Engineer: What is the target?

Analyst: An NADPH-dependent FMN reductase-like domain-containing protein from Hyphomicrobiales. The site spans helices, loops and a short stretch of strand, mixing charged and hydrophobic side chains. Every structure and binding effect here is computed, not measured.

Engineer: The target sequence is: MPAPRIFVFAGSWREGSLNTKLATLAARRLRAAGAEVKQISLGDYPLPLVDATGFGNAPQAAHELRALIDAHDGLYIASPEYNAGYAPALKNALDWASTAKPGPPASGLAGKVVALGGASTGSLGAYRGLTQLRTSLELGFGALMVPEMVAVSFADKVFDADGNLTDARSSGFLDAQVARLLNLSGKGL

The starting binder, a 64-residue helical miniprotein, is: SQFAKDLRMLLSATKLSGLYSDEELKATYQNFKDHFIMYMEDDGEDDQEVLKEFEEIYQEIKNQ

Modelled complex:
Amino acid sequence: MPAPRIFVFAGSWREGSLNTKLATLAARRLRAAGAEVKQISLGDYPLPLVDATGFGNAPQAAHELRALIDAHDGLYIASPEYNAGYAPALKNALDWASTAKPGPPASGLAGKVVALGGASTGSLGAYRGLTQLRTSLELGFGALMVPEMVAVSFADKVFDADGNLTDARSSGFLDAQVARLLNLSGKGL
Amino acid sequence: SQFAKDLRMLLSATKLSGLYSDEELKATYQNFKDHFIMYMEDDGEDDQEVLKEFEEIYQEIKNQ
């Protein structure tokens, strides 16, 4: 059976980004489990704020992101939480990628398996933002969502120098999530 | 509680999508509950009434 292809990115890309650290760890564990992984920074894909005037004339970065989505069986997305929501830049990138190809509504992630992680310095580890993002991706984009989300609390304190999680509970959640993502992405072919 | 509202939103959206088996709905619920339990342990709280509320919400939505 061919190796599952997983597209990985974070909703934040500033230096020291905790969600980039989580995405990078997830990519490493996915590779170790036999997946073919492509990780990007959304900072390399500059996009204006989406609105209806751009429909039918998506920027090149939107086409590039759409091509990456189309080339992969599953996605791993790590999002920060802002005001119990998810990163606006992440939503903007997904909306642009969805509009880069003509098609029916809710087709932007059709046939894709998506796993969500989030890292926050707070005690809830971005779980509320992930809940909202999950709803958008499954209901609005047609994605099949991995039930296991990973919310890393106190994330400024639980990554070691090698980028591993020092919190065994969160590390275990990530392992279970990686296994489910690979299982579902292999069957979704 | 606010956690119960978050759980209800999550499980209702999961059920509404029509994409998930009963087993996947249960996995969604268990994942939420496991993170809440970790939060309680980290803050030194024991919120058994909230956990009971979670179970009631899960059973309600499962049976829709």

The first candidate is p.Gln2Glu + p.Asp43Asn. Binder Gln2 grazes target Arg128, and Asp43 has no steady contact. Does recognition improve?

Analyst: Yes, predicted recognition improves greatly, making this the running best. Glu2 forms a salt bridge with Arg128, and Asn43 brushes target Ser123. Charge pairing may help, but neither mutation is tested alone.

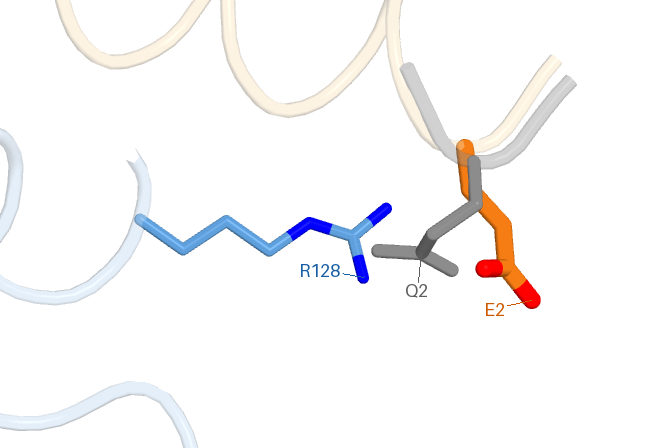
The binder's p.Gln2Glu beside target Arg128, with the old side chain gray, the new one orange and target residues blue. Throughout, dashed lines are the polar contacts of just the one model drawn; the text counts only contacts that most of the models share.

Engineer: Binder Phe3 rests on target Leu124, and Asp34 on target Phe173. With p.Phe3Asn + p.Asp34His, which way would binding move?

Analyst: Sharply downward, the predictions say. His34 keeps its contact, but Asn3 only skims target Leu124 and Arg128. Lost hydrophobic cover is a plausible cause.

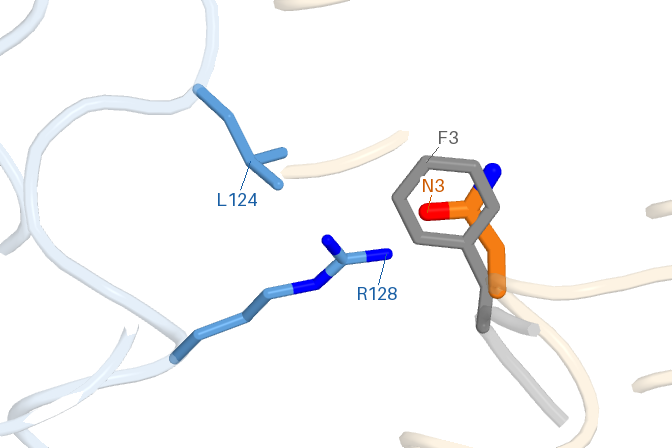
The binder's p.Phe3Asn with target Leu124 and Arg128.

Engineer: Binder Leu10 nestles against target Thr131, Arg134 and Met149. Binder Phe32 lies on target Tyr127, hydrogen-bonding to it through its backbone. Is p.Leu10Tyr + p.Phe32Leu neutral?

Analyst: No, it's predicted to be very detrimental. Tyr10 adds a hydrogen bond to Arg134, but Leu32 loses the backbone bond, and salt bridges to target Arg128 and Arg180 disappear. The altered shapes may shift the binder's seating.

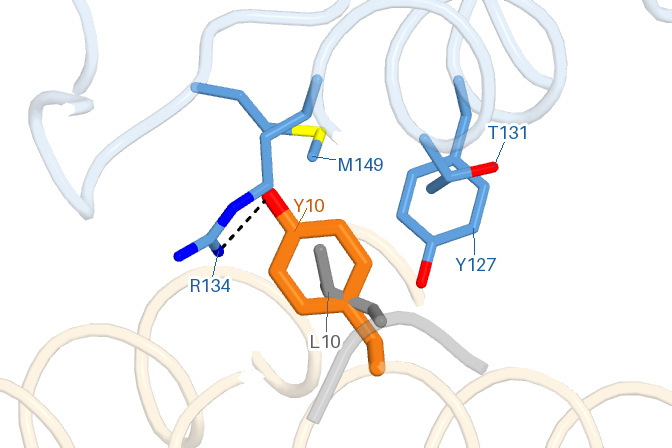
The binder's p.Leu10Tyr with target Tyr127, Thr131, Arg134 and Met149.

Engineer: Predict the outcome of p.Leu10Phe + p.Tyr39Leu, which replaces that same leucine and a tyrosine lying against target Ser123 and Leu124.

Analyst: Complex formation is predicted to be disfavoured. Phe10 also reaches target Tyr127, but Leu39 lets go of Leu124, and binder Tyr20 and Glu23 lose contacts. Crowding at 10 or reduced cover at 39 could be responsible.

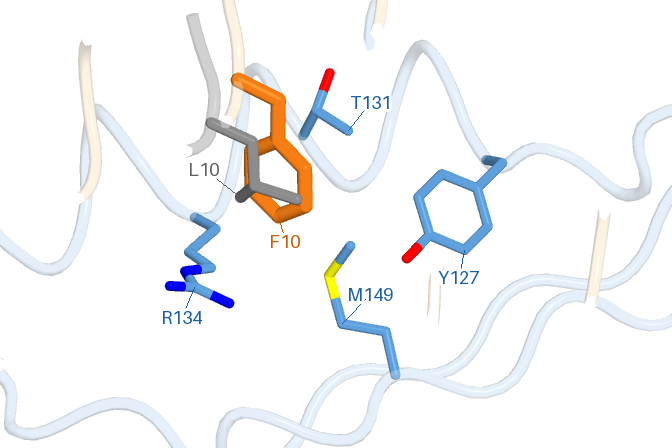
The binder's p.Leu10Phe with target Tyr127, Thr131, Arg134 and Met149.

Engineer: Binder Asp42 touches target Phe154 and pairs with target Arg169, while Phe54 has no stable contact. Is p.Asp42Asn + p.Phe54Leu tighter or looser?

Analyst: Neither; predicted affinity roughly matches the running best, which stays. Asn42 trades the salt bridge for hydrogen bonds to target Ser153 and the Ser123 backbone, perhaps an even exchange. Leu54 remains uninvolved.

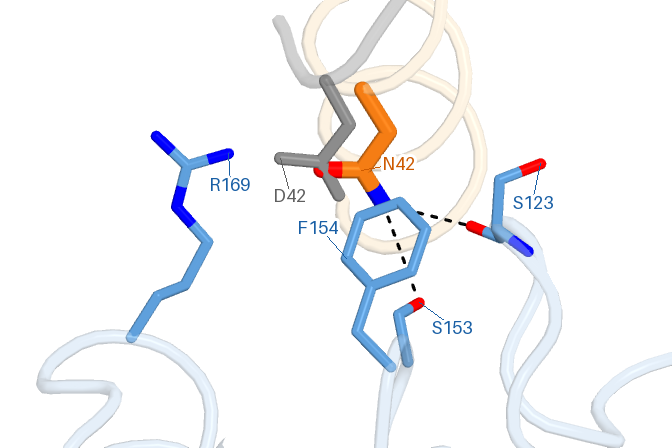
The binder's p.Asp42Asn with target Ser123, Ser153, Phe154 and Arg169.

Engineer: Binder Asn31 hydrogen-bonds to target Tyr127 and the Met149 backbone, and sits against Glu148. Binder Asn43 brushes target Ser123. Is complex formation favoured or disfavoured by p.Asn31Ala + p.Asn43Asp?

Analyst: Strongly disfavoured in the prediction, with no reliable bound arrangement to inspect. Alanine cannot make those side-chain hydrogen bonds, a likely cause, though restoring Asp43 may contribute.

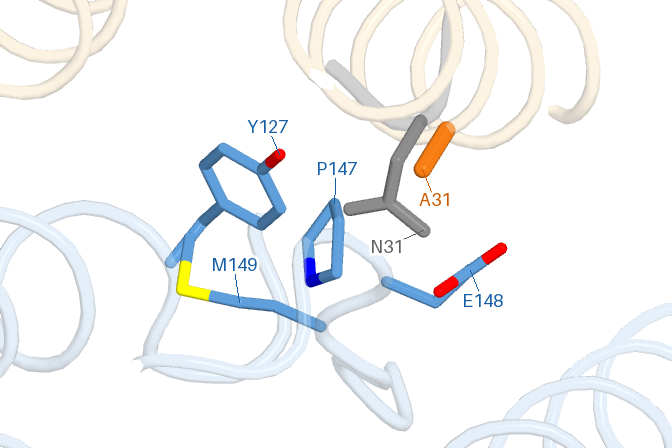
The binder's p.Asn31Ala with target Tyr127, Pro147, Glu148 and Met149.

Engineer: Binder Glu24 leans on target Pro147, and Phe32 on target Tyr127. Does p.Glu24Gln + p.Phe32Tyr improve recognition?

Analyst: No; predicted recognition is about the same, so neither is kept. Gln24 only grazes target Met145 and Pro147. Tyr32 preserves the packing and backbone bond, presumably because the ring remains.

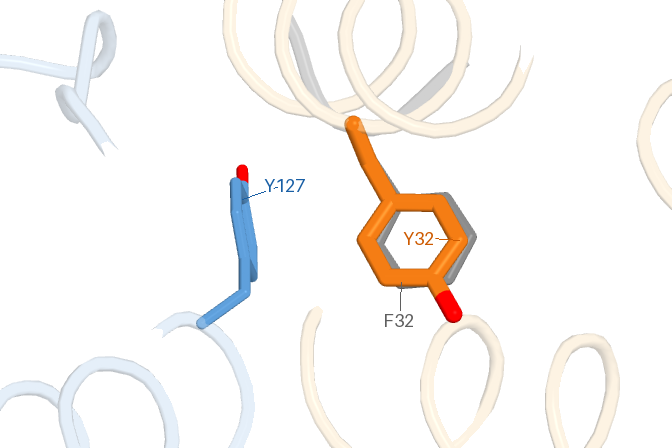
The binder's p.Phe32Tyr with target Tyr127.

Engineer: Binder Met38 lies across target Arg169 and Phe173, and Asp42 pairs with that arginine. Where would p.Met38Leu + p.Asp42Pro take binding?

Analyst: Far downward, as modelled. Leu38 keeps both contacts, but Pro42 disengages and binder Glu41 loses its own bridge to Arg169. Since asparagine seems tolerated at 42, helix distortion by proline is a likelier explanation than lost charge alone.

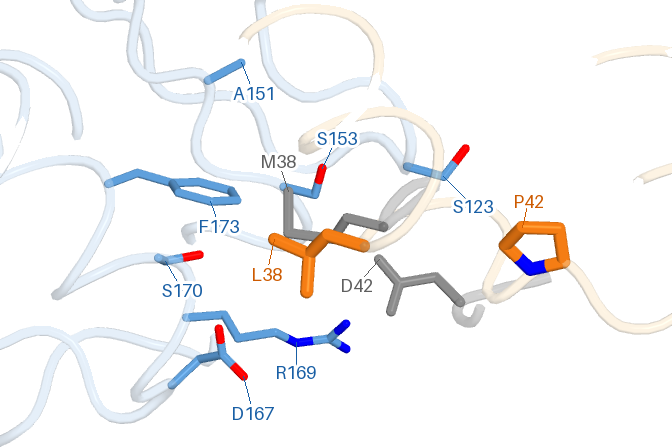
The binder's p.Met38Leu + p.Asp42Pro with target residues including Arg169 and Phe173.

Engineer: Binder Leu16 touches target Leu139, and Phe32 covers target Tyr127. Is p.Leu16Phe + p.Phe32Glu neutral?

Analyst: No, the computed penalty is large. Phe16 has no lasting contact, Glu32 still touches Tyr127 but loses the backbone bond, and contacts with target Arg128 weaken. A carboxylate is probably a poor substitute for a ring here.

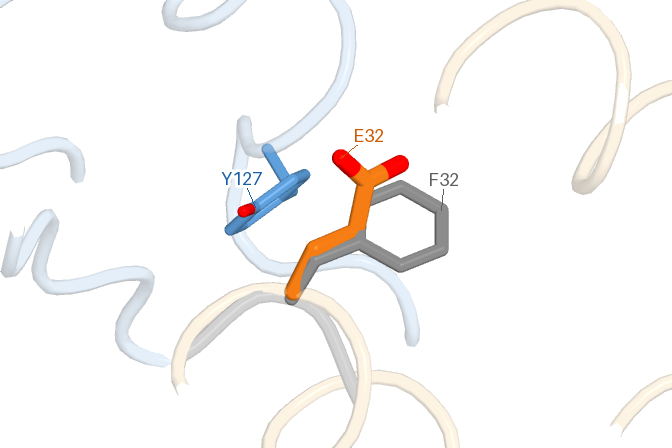
The binder's p.Phe32Glu with target Tyr127.

Engineer: Binder Thr14 hydrogen-bonds to target Arg134. Tyr20, in the binder's loop, packs against target Glu138, Leu144 and Met145, hydrogen-bonding to the glutamate and the methionine's backbone. What do you predict for p.Thr14Gln + p.Tyr20Gly?

Analyst: Complex formation is predicted to be favoured, and this becomes the running best. The longer Gln14 keeps the Arg134 bond and reaches Glu138, while Gly20 gives up the tyrosine's contacts. Contacts alone don't explain the gain; glycine might ease the loop's turn.

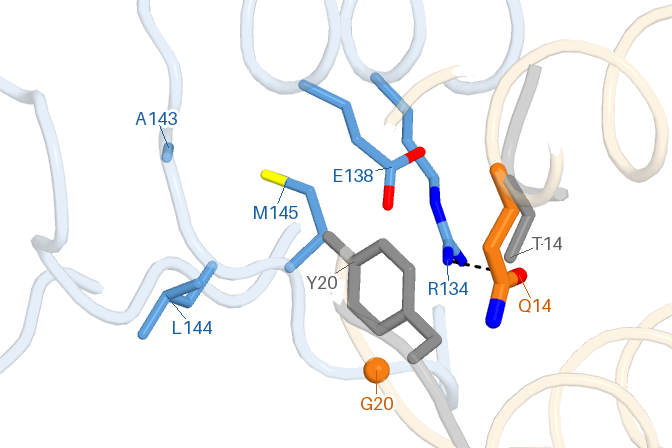
The binder's p.Thr14Gln + p.Tyr20Gly with target Arg134, Glu138, Ala143, Leu144 and Met145.

Engineer: Binder Leu19 rests on target Leu144, and Asn43 skims target Ser123. Is p.Leu19Lys + p.Asn43Thr tighter or looser than the running best?

Analyst: Tighter by prediction, so both carry forward. Lys19 keeps the Leu144 packing and hydrogen-bonds to the backbone of target Gly142, while Thr43 still skims Ser123. Lysine's hydrocarbon stem and polar tip plausibly suit this loop, though its share isn't isolated.

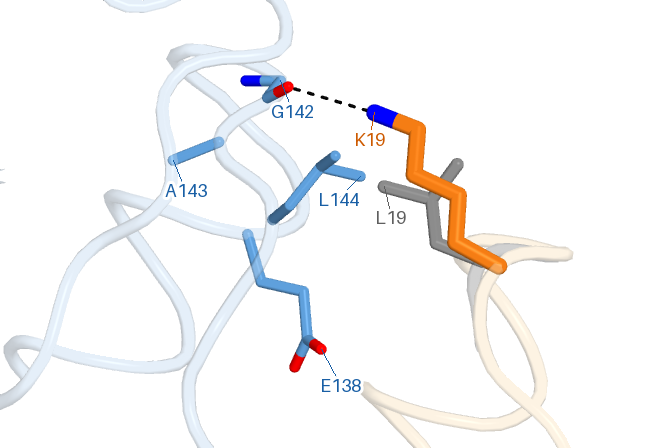
The binder's p.Leu19Lys with target Glu138, Gly142, Ala143 and Leu144.

Engineer: Binder Glu24 meets target Pro147, and Glu41 pairs with target Arg169. Does p.Glu24Arg + p.Glu41Asp favour or disfavour the complex?

Analyst: Neither in the prediction, so the running best stands. Arg24 still meets Pro147, suggesting charge matters little there. The shorter Asp41 hardly reaches Arg169, so that bridge looks dispensable.

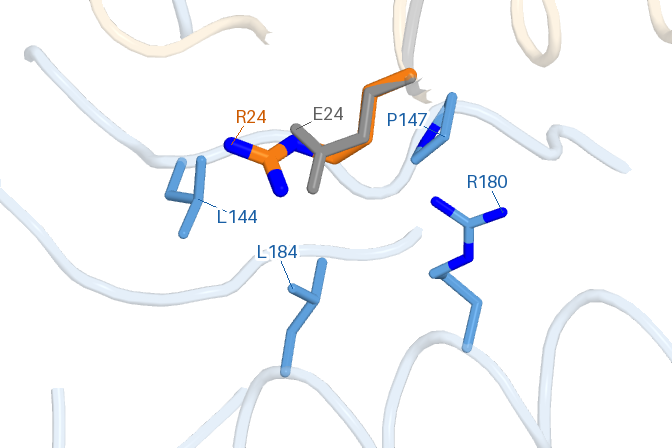
The binder's p.Glu24Arg with target Leu144, Pro147, Arg180 and Leu184.

Engineer: Binder Glu23 pairs with target Arg180. His35 fits among target Tyr127, Ala151 and Phe173, hydrogen-bonding to the Ala151 backbone. Does p.Glu23Leu + p.His35Tyr improve recognition?

Analyst: No, predicted recognition worsens. Tyr35 keeps those contacts and adds target Val150, but Leu23 loses the salt bridge and binder Lys19 its hydrogen bond. The missing charge or the larger ring could be the cause.

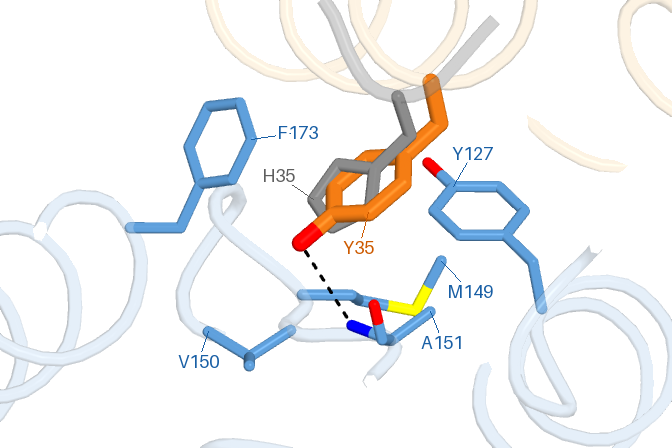
The binder's p.His35Tyr with target Tyr127, Met149, Val150, Ala151 and Phe173.

Engineer: Binder Leu10 and Asn31 both contact target Met149, and Asn31 also bonds to target Tyr127. Which way would p.Leu10Val + p.Asn31Pro move binding?

Analyst: Steeply downward, it is predicted. Both lose Met149, and Pro31 retains only target Glu148. Binder Gln14, Lys19 and Glu23 lose polar links too. Proline removes the amide's hydrogen bonds and probably strains the helix, while valine may be too short.

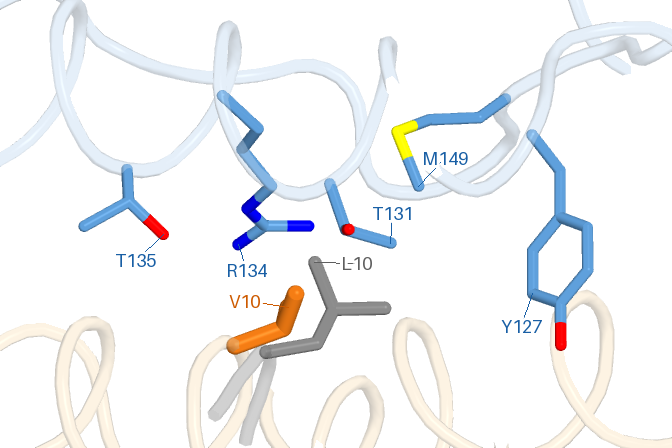
The binder's p.Leu10Val with target Tyr127, Thr131, Arg134, Thr135 and Met149.

Engineer: Binder Glu2 now only grazes target Arg128, and Tyr39 covers target Ser123 and Leu124. Is p.Glu2Met + p.Tyr39Trp neutral?

Analyst: Yes, about neutral as computed, and not adopted. Met2 lies along Arg128, so a charge there seems optional by now. Trp39 keeps both contacts and hydrogen-bonds to Ser123, suggesting room for a larger ring.

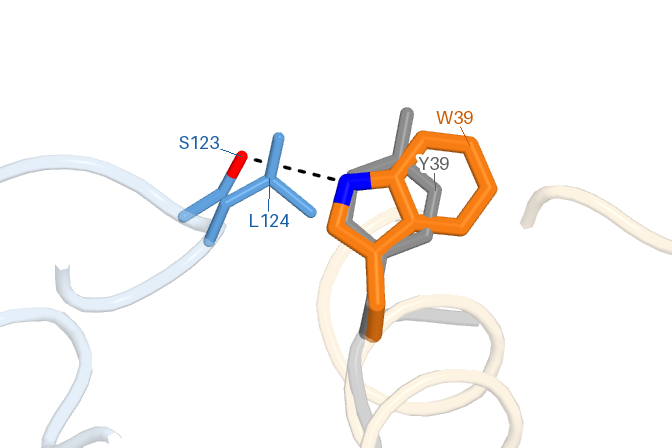
The binder's p.Tyr39Trp with target Ser123 and Leu124.

Engineer: Binder Leu16 now just brushes target Leu139, and Met38 spans target Arg169 and Phe173. What is the forecast for p.Leu16Ile + p.Met38Gln?

Analyst: Complex formation is predicted to be essentially unaffected, so neither is kept. Ile16 settles against Leu139. Gln38 gives up Phe173 but hydrogen-bonds to target Asp167, which may compensate.

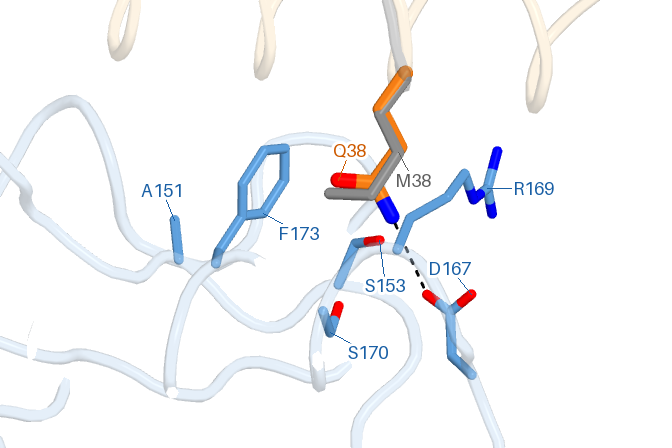
The binder's p.Met38Gln with target residues including Asp167, Arg169 and Phe173.

Engineer: Binder Ala27 sits against target Pro147, with Leu16 still brushing target Leu139. Is p.Leu16Ala + p.Ala27Ser tighter or looser?

Analyst: Neither; modelled affinity about matches the running best, which stays. Ala16 remains marginal. Ser27, apparently small enough to fit, keeps Pro147 and hydrogen-bonds to target Arg180 without evident benefit.

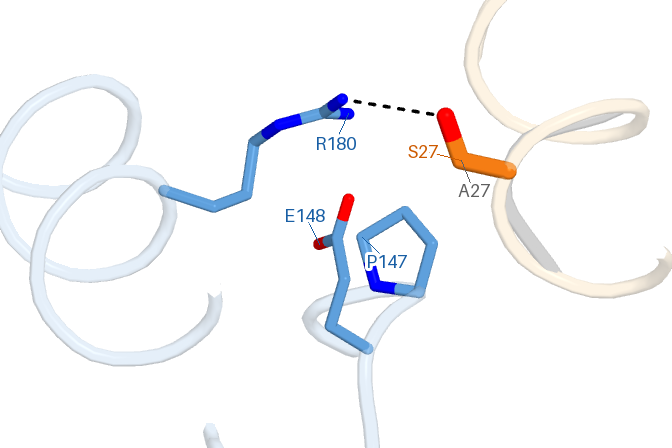
The binder's p.Ala27Ser with target Pro147, Glu148 and Arg180.

Engineer: Which design is best overall?

Analyst: The one carrying p.Gln2Glu + p.Thr14Gln + p.Leu19Lys + p.Tyr20Gly + p.Asp43Thr, predicted to bind far better than the start, with a confidently modelled interface. Its sequence is: SEFAKDLRMLLSAQKLSGKGSDEELKATYQNFKDHFIMYMEDTGEDDQEVLKEFEEIYQEIKNQ

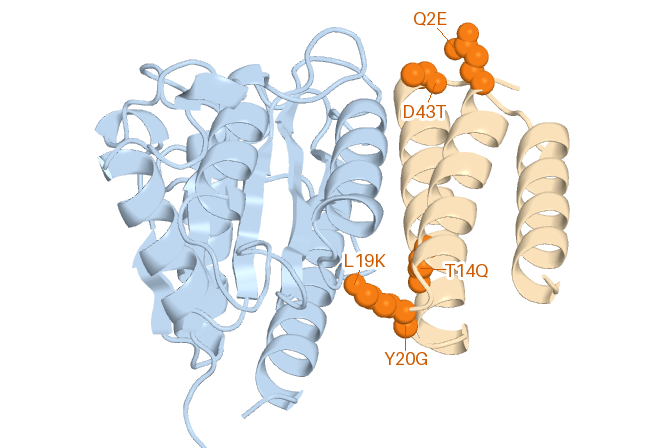
The whole final complex, with the target pale blue, the binder pale orange and side chains that differ from the start as orange spheres.

Engineer: What does this target want from a binder?

Analyst: Mutations come in pairs, so single-position lessons are inferences. The predictions favour a core of binder Leu10, Asn31, Phe32 or Tyr32, and His35 around target Tyr127, Met149 and Ala151: a mid-sized hydrophobe, a hydrogen-bonding amide and two rings. They also favour aromatics at binder positions 3 and 39 over target Leu124.

Around that core, they favour binder Gln14 at target Arg134 and Glu138, Lys19 beside Gly20 at the target's Gly142 loop, and acidic Asp6 and Glu23 facing target Arg128 and Arg180. Binder position 42 suits aspartate or asparagine, and 43 a neutral polar residue. Positions 2, 24, 27, 38 and 41 tolerate some variation, as does 16 among aliphatic residues.

The predictions argue against helical prolines, resizing Leu10, removing the Asn31 amide and stripping the rings from 3, 32 or 39. Extra contacts alone don't guarantee a better predicted binder.